Scientist: This site on a DUF2283 domain-containing protein from Archaea is mostly β-strand and loop, with greasy side chains among acidic ones. How does a nanobody cover the former without stranding the charges?

Target: MVKNYKFDYHHEVDSLFLYKKNGKSKGSVELGDLVFDFDYRLNLVGMQILNASSFIEEVSGEADVKELLKNLKKCEVKQTTNKNLMIIHITLTGIKKVQIPLTLPNIKYKSPSLAYA

Starting nanobody: QVQLQESGGGLVQAGGSLKLSCTASGLTSGIKVMGWFRQIARKKREFVASIAVRTGKTNYLDSVKGRFIISRDDAKNTLYLQMNSLKPEDTAVYYCAALVFDRGEGGFKTELYWGQGTQVTVSS

In silico complex, binder last:
Amino acid sequence: MVKNYKFDYHHEVDSLFLYKKNGKSKGSVELGDLVFDFDYRLNLVGMQILNASSFIEEVSGEADVKELLKNLKKCEVKQTTNKNLMIIHITLTGIKKVQIPLTLPNIKYKSPSLAYA
Amino acid sequence: QVQLQESGGGLVQAGGSLKLSCTASGLTSGIKVMGWFRQIARKKREFVASIAVRTGKTNYLDSVKGRFIISRDDAKNTLYLQMNSLKPEDTAVYYCAALVFDRGEGGFKTELYWGQGTQVTVSS
Repeated sequence: MVKNYKFDYHHEVDSLFLYKKNGKSKGSVELGDLVFDFDYRLNLVGMQILNASSFIEEVSGEADVKELLKNLKKCEVKQTTNKNLMIIHITLTGIKKVQIPLTLPNIKYKSPSLAYA
Repeated sequence: QVQLQESGGGLVQAGGSLKLSCTASGLTSGIKVMGWFRQIARKKREFVASIAVRTGKTNYLDSVKGRFIISRDDAKNTLYLQMNSLKPEDTAVYYCAALVFDRGEGGFKTELYWGQGTQVTVSS
């Protein structure tokens, strides 16, 4: 289900924050420049992207992402989860439309490091 | 909520070095990024350098790469900018900035805080 997210871009430090209004974080996952916040049902409620224009340019292949983010009009997020994977598909709309597919291991699945210990 | 205090500015000859400091106080646990900006009179504030607090990843303005080094002392909540090989065009008021993220009962909040600035003057 696609949901409209609120967004906050601090262009001075190139930090993008996407969030659900009234979202309540019960836990977070940090992967390099990405921070994901989840509620108790493992729904994404917040996502911080540091070095956001560089990250998005790399993943999407789009140019001029900083100008997109400075004038961003809409952020849509679709979250799909199966037994093994969580897929987060972000669509940013402004001067153009940019799509960012992200795939994470299903968080309630046991840790790969513990599985090999 | 977050207070930023710069120090270390002054007058220096071209080719010289100067080290700026910025101490953060108040509700500092939410700081995610710290950075340095500079402003020449009557011009827009210009990004100089930033550092991500958790990862230590840095970014620099192209014209200062190789000359300026941003660093942070986590124990002191202090941000530094080592400025080497200074040029007259580096003359500006330098500002410390901190991006703060909060997970509160009222929801998520992000805000960029600024210090008061410190003058750096590079004479030819």

Colleague: Predictions are all we have to go on: every structure and outcome here is computed, not measured. Numbering runs sequentially along each chain, with no antibody scheme. Mutations are always in the binder, and each design is compared with the template, the best so far.

Scientist: Lys57 in CDR2 forms a salt bridge with target Asp33, and Leu112 in CDR3 rests against target Glu12 and Val13. What affinity change is expected for Lys57 to Tyr with Leu112 to Lys?

Colleague: A large predicted decrease, with no reliable binding arrangement. Tyrosine cannot form the salt bridge, and lysine brings charge beside a valine. Either could be responsible.

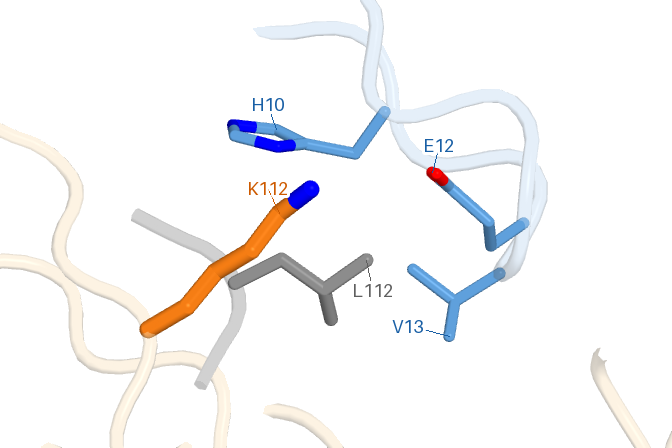
Leu112 to Lys near target His10, Glu12 and Val13, with the old side chain gray, the new one orange and target residues blue. Here and below, any dashes link polar atoms that lie close in one sampled model; only those that persist from model to model count as bonds in the text.

Scientist: Arg103 in CDR3 lies against target Asp37 and pairs with its charge. Does Arg103 to Lys make the binder less effective?

Colleague: Yes, less effective in the prediction. Lysine keeps the salt bridge and hydrogen bonds to target Ser28, but loses the packing on Asp37. Arginine's broad, flat tip probably offers more than charge.

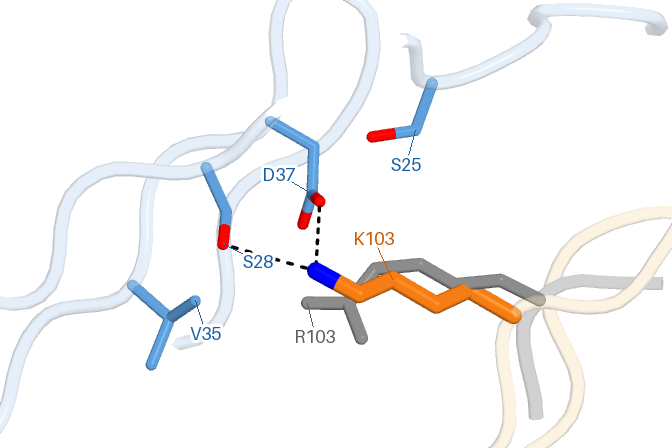
Arg103 to Lys near target Ser28 and Asp37.

Scientist: Phe101 in CDR3 meets target Phe17. Tell me plainly whether Phe101 to Trp helps or harms, together with Leu112 to Gln beside target Glu12 and Val13.

Colleague: The pair is predicted to harm binding badly, leaving no trustworthy complex. Tryptophan may be too bulky, or glutamine too polar.

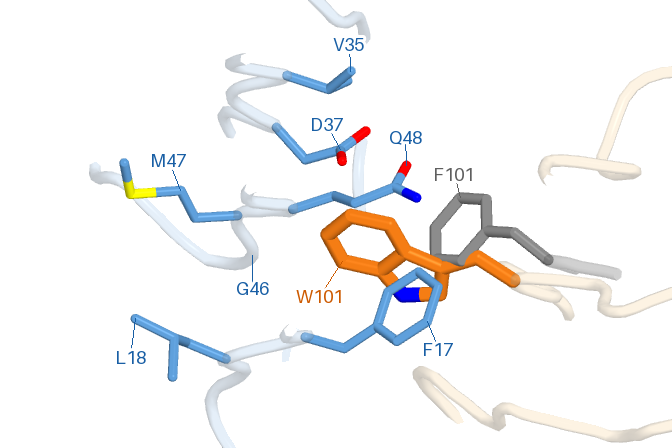
Phe101 to Trp near target Phe17 and Gln48.

Scientist: Thr55 in CDR2 grazes target Gly32 and Asp33. Phe108 in CDR3 nestles among target Phe17, Tyr19, Gly23, Ser25, Asp37, Val45 and Gly46. What follows from Thr55 to Met with Phe108 to Ser?

Colleague: Modelled binding becomes far weaker, and the binder's placement is uncertain. I suspect serine leaves the ring's broad footprint uncovered, though methionine may contribute.

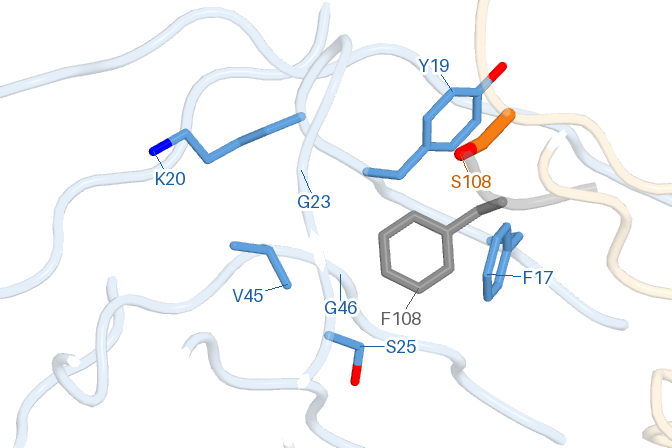
Phe108 to Ser near target Phe17, Tyr19 and Val45.

Scientist: Leu99 in CDR3 sits against target His10 and Val13. Would Leu99 to Phe disrupt binding?

Colleague: Yes, severely, as predicted. This mutation alone leaves no credible docked structure. The space likely suits leucine's branched shape and cannot take a rigid ring.

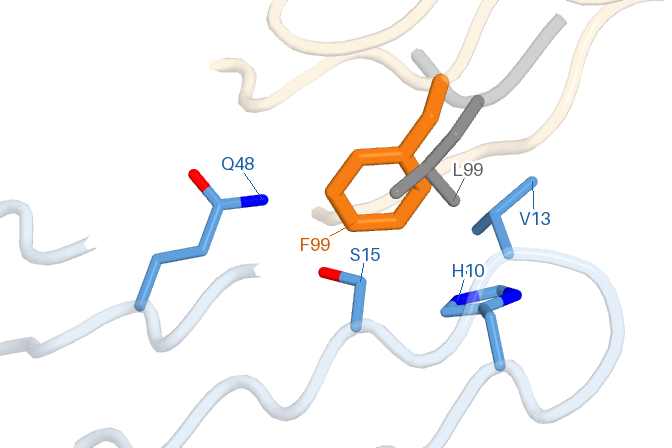
Leu99 to Phe near target His10 and Val13.

Scientist: What is expected from Thr55 to Gly, at the edge of target Gly32 and Asp33, with Leu112 to Ala, against target Glu12 and Val13?

Colleague: A large drop in predicted affinity, again without a dependable complex. Alanine may be too short to cover Val13, but glycine also loosens the backbone, so the cause stays open.

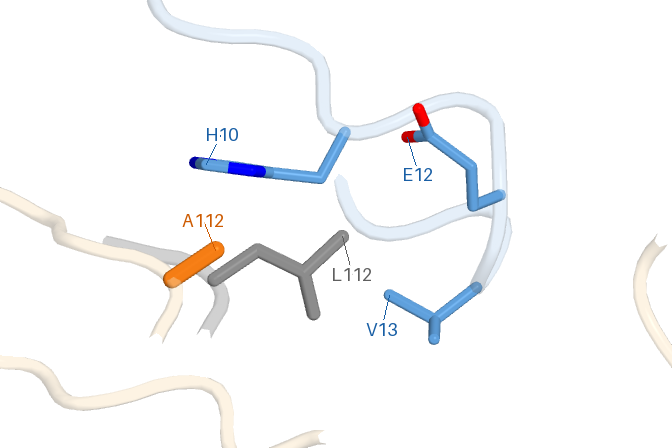
Leu112 to Ala near target Glu12 and Val13.

Scientist: Gly30 in CDR1 has no lasting contact, while Lys57 pairs with target Asp33. Is the binder less effective with Gly30 to Ser and Lys57 to Arg?

Colleague: No, it is predicted to be more effective, and both enter the template. Ser30 makes no lasting contact either, and Arg57 keeps the salt bridge. Arginine may meet the carboxylate better, or serine may steady its loop.

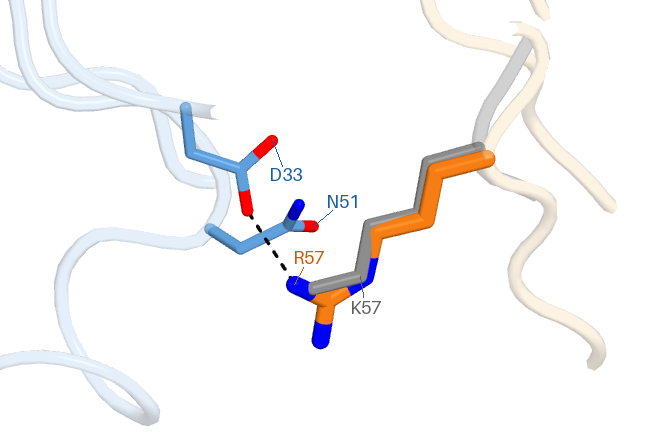
Lys57 to Arg near target Asp33 and Asn51.

Scientist: Lys32 in CDR1 only brushes target Glu30 and Gln48. Does Lys32 to Val help or harm?

Colleague: It helps predicted binding and joins the template. Valine just grazes Gln48, and binder Leu112 loses its packing on target Val13, so contacts don't explain the gain. A compact side chain may suit this loop.

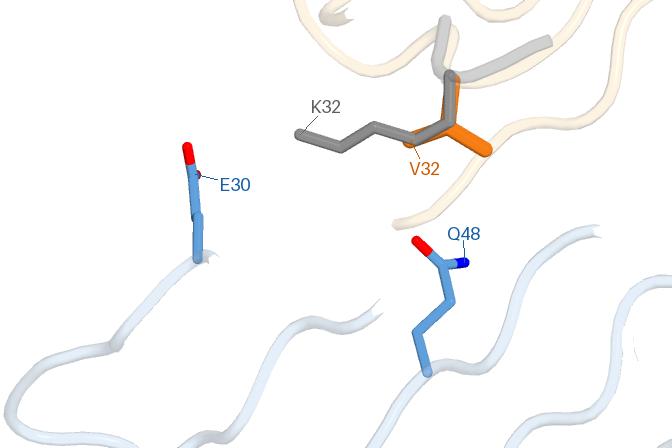
Lys32 to Val near target Glu30 and Gln48.

Scientist: Val33 in CDR1 contacts target Val13 and Leu50, and Gly107 in CDR3 skims target Gly23 and Lys24. What consequence does Val33 to Ile with Gly107 to Pro have?

Colleague: Computed binding becomes weaker. Isoleucine keeps the same partners, while proline has no persistent contact. The extra carbon may crowd the patch, or proline may strain the turn next to binder Phe108.

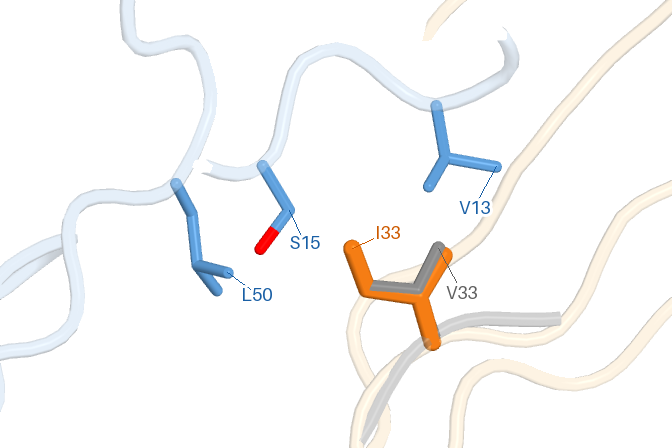
Val33 to Ile near target Val13 and Leu50.

Scientist: Gly106 in CDR3 lightly touches target Lys24. Would Gly106 to Val disrupt binding?

Colleague: No, predicted binding looks undisturbed, and the template stays. Valine makes no regular contact, so that light touch seems dispensable.

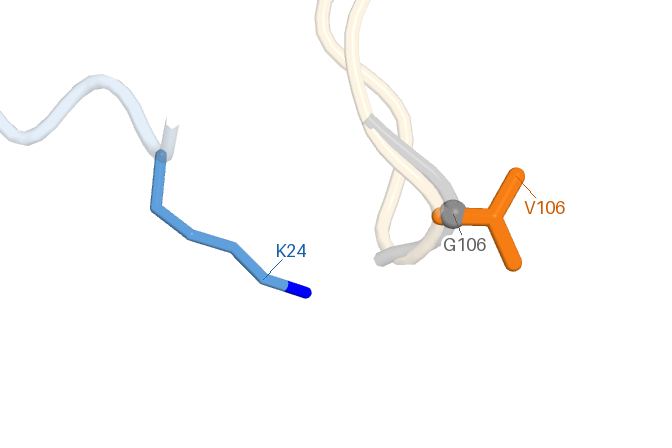
Gly106 to Val near target Lys24.

Scientist: What affinity change is expected for Phe108 to Ile alone, where the ring spans the patch around target Tyr19 and Val45?

Colleague: A large predicted decrease. Isoleucine reaches target Phe17, Ser25, Asp37 and Val45, but loses Tyr19, Gly23 and Gly46. Being greasy is apparently not enough. A flat ring can lie close over glycines, which have no side chain in the way.

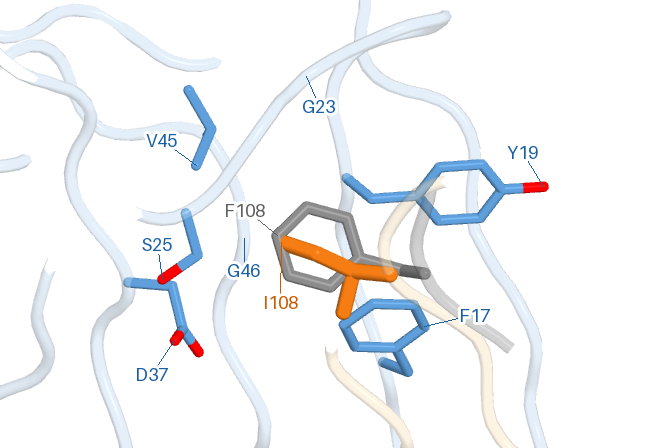
Phe108 to Ile near target Tyr19, Gly23, Val45 and Gly46.

Scientist: Val32 grazes target Gln48. Arg54 in CDR2 lies along target Glu30, forms a salt bridge with it, and hydrogen bonds to the backbone of target Gly32. Do Val32 to Tyr and Arg54 to Lys make the binder less effective?

Colleague: Yes, according to the prediction. Tyrosine gains packing on target Val35 and binder Leu112 regains target Val13, but lysine hardly reaches Glu30. Losing arginine's network is the likelier cause, though it isn't isolated.

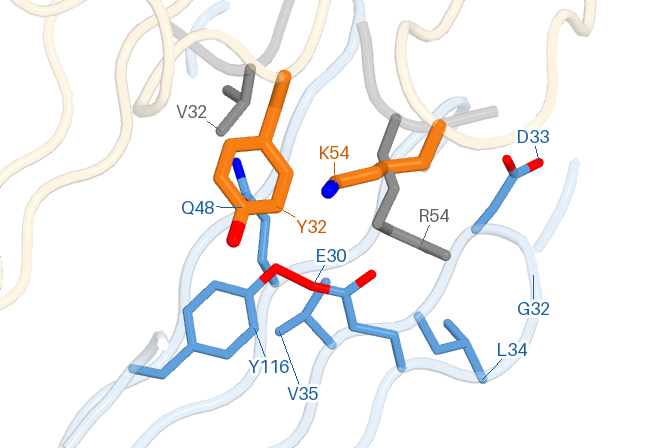
Arg54 to Lys and Val32 to Tyr near target Glu30, Gly32, Val35 and Gln48.

Scientist: Take Leu99 to Tyr, against target His10 and Val13, with Phe108 to Arg, over the patch around target Val45. Help or harm?

Colleague: Severe predicted harm, with no convincing bound arrangement. Both echo earlier trouble: a ring at position 99 and the loss of one at 108. Either might suffice.

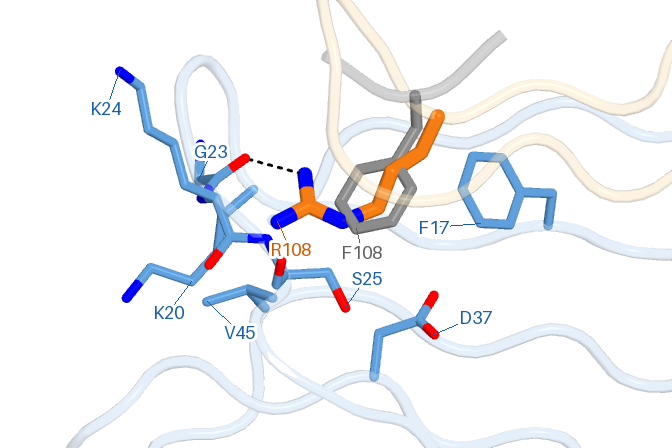
Phe108 to Arg near target Phe17, Asp37 and Val45.

Scientist: Asn59 in CDR2 hydrogen bonds to target Asn51, and Arg103 pairs with target Asp37. What does Asn59 to Thr with Arg103 to Gly do?

Colleague: Modelled binding weakens. Threonine keeps the hydrogen bond, but glycine merely brushes target Ser25. Binder Leu99, Phe101 and Thr110 gain packing on target Phe17, Gln48 and His10, respectively. That probably fails to repay the loss of Asp37.

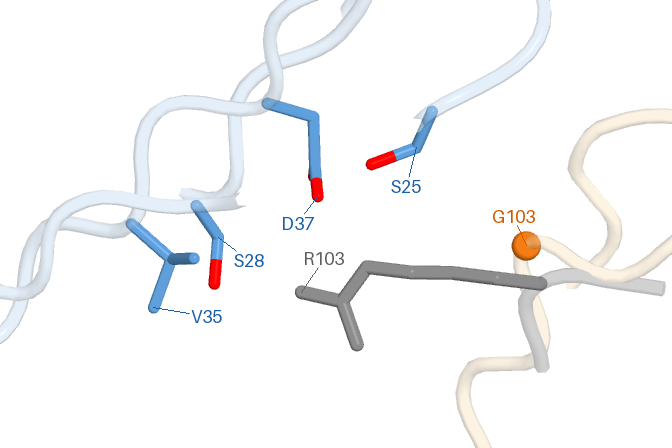
Arg103 to Gly near target Ser25 and Asp37.

Scientist: Glu105 in CDR3 makes a backbone hydrogen bond to target Lys24. Would Glu105 to Lys disrupt binding?

Colleague: No, predicted binding is about the same, so the template stands. The bond survives the charge reversal, presumably because it doesn't use the binder's side chain.

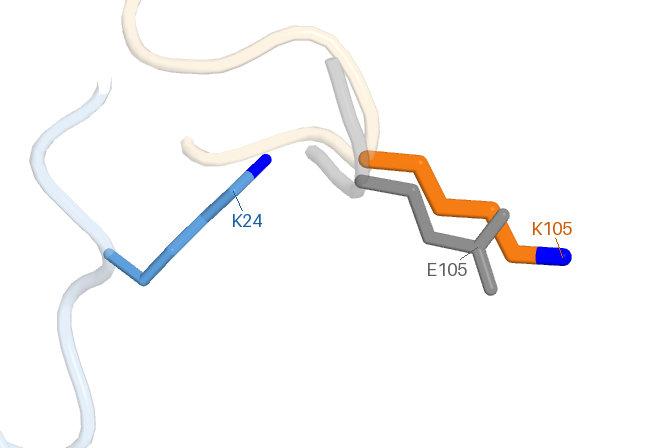
Glu105 to Lys near target Lys24.

Scientist: In CDR2, Ala52 just reaches target Leu50, and Thr55 grazes target Gly32 and Asp33. What is expected for Ala52 to Asn with Thr55 to Gly?

Colleague: An increase in predicted affinity, and both join the template. Asparagine hydrogen bonds to target Asp33 and Asn51 and rests on Leu50, while glycine has no lasting contact. Binder Leu99, Phe101 and Thr110 again pick up target Phe17, Gln48 and His10. The amide plausibly satisfies this polar edge, though glycine may ease the turn. Its tolerance here also points toward Leu112 to Ala as the earlier problem.

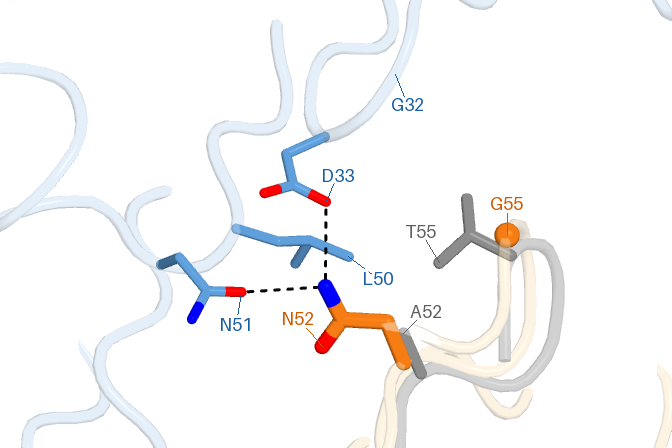
Ala52 to Asn and Thr55 to Gly near target Asp33, Leu50 and Asn51.

Scientist: Phe101 now lies against target Phe17 and Gln48. Does Phe101 to Ile make the binder less effective?

Colleague: Yes, predicted binding is weaker. Isoleucine keeps both partners, and binder Phe108 picks up Phe17. However, binder Val33 loses target Leu50, Leu99 loses Phe17, and Arg54 loses its bond to the target Gly32 backbone. The ring may help seat the surrounding loops.

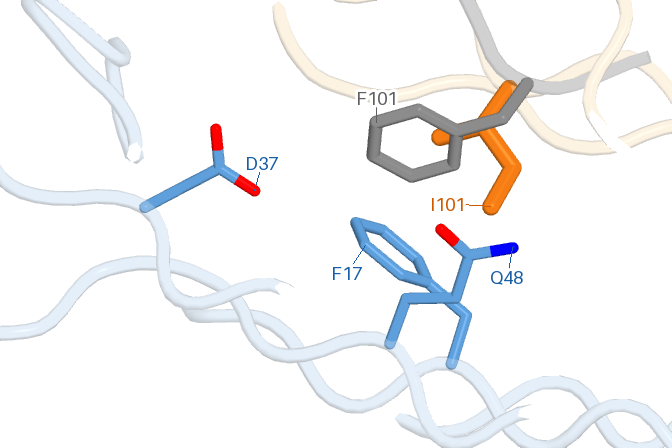
Phe101 to Ile near target Phe17 and Gln48.

Scientist: Which design comes out best?

Colleague: The one carrying Gly30 to Ser, Lys32 to Val, Ala52 to Asn, Thr55 to Gly and Lys57 to Arg. It is predicted to bind far better than the start, with a confidently modelled interface.

Final nanobody: QVQLQESGGGLVQAGGSLKLSCTASGLTSSIVVMGWFRQIARKKREFVASINVRGGRTNYLDSVKGRFIISRDDAKNTLYLQMNSLKPEDTAVYYCAALVFDRGEGGFKTELYWGQGTQVTVSS

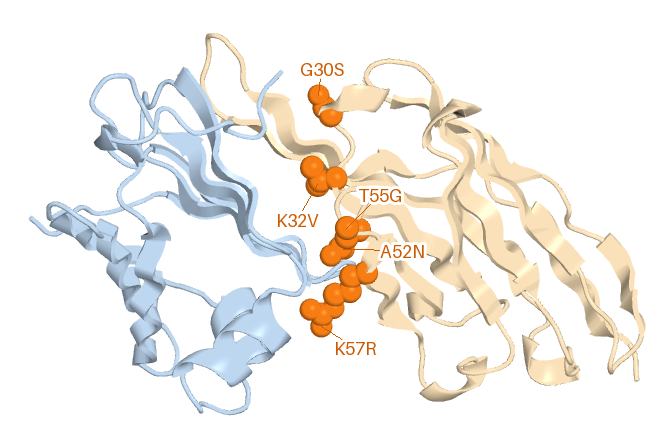
The final complex, with the target pale blue, the binder pale orange and side chains that differ from the start as orange spheres.

Scientist: So what does this target want from a binder?

Colleague: The predictions favor closely fitted hydrophobic side chains in CDR3: Phe108 over target Tyr19, Val45 and Gly46, Phe101 against target Phe17, and Leu99 by target His10 and Val13. Binder Val33 and framework Phe37 also cover Val13. Keeping Leu112 looks prudent, although it was never changed alone.

Around these, they favor binder arginines at 103, 54 and 57, facing target Asp37, Glu30 and Asp33, respectively. Hydrogen bonds complete the interface, from binder Asn52 to target Asp33 and Asn51, Asn59 to Asn51, and Thr110 to target Asp8 and His10. Binder position 32 favors valine over lysine, while 105 and 106 tolerate the changes tried. Avoid rings at 99, giving up phenylalanine at 101 or 108, and assuming that lysine can stand in for arginine.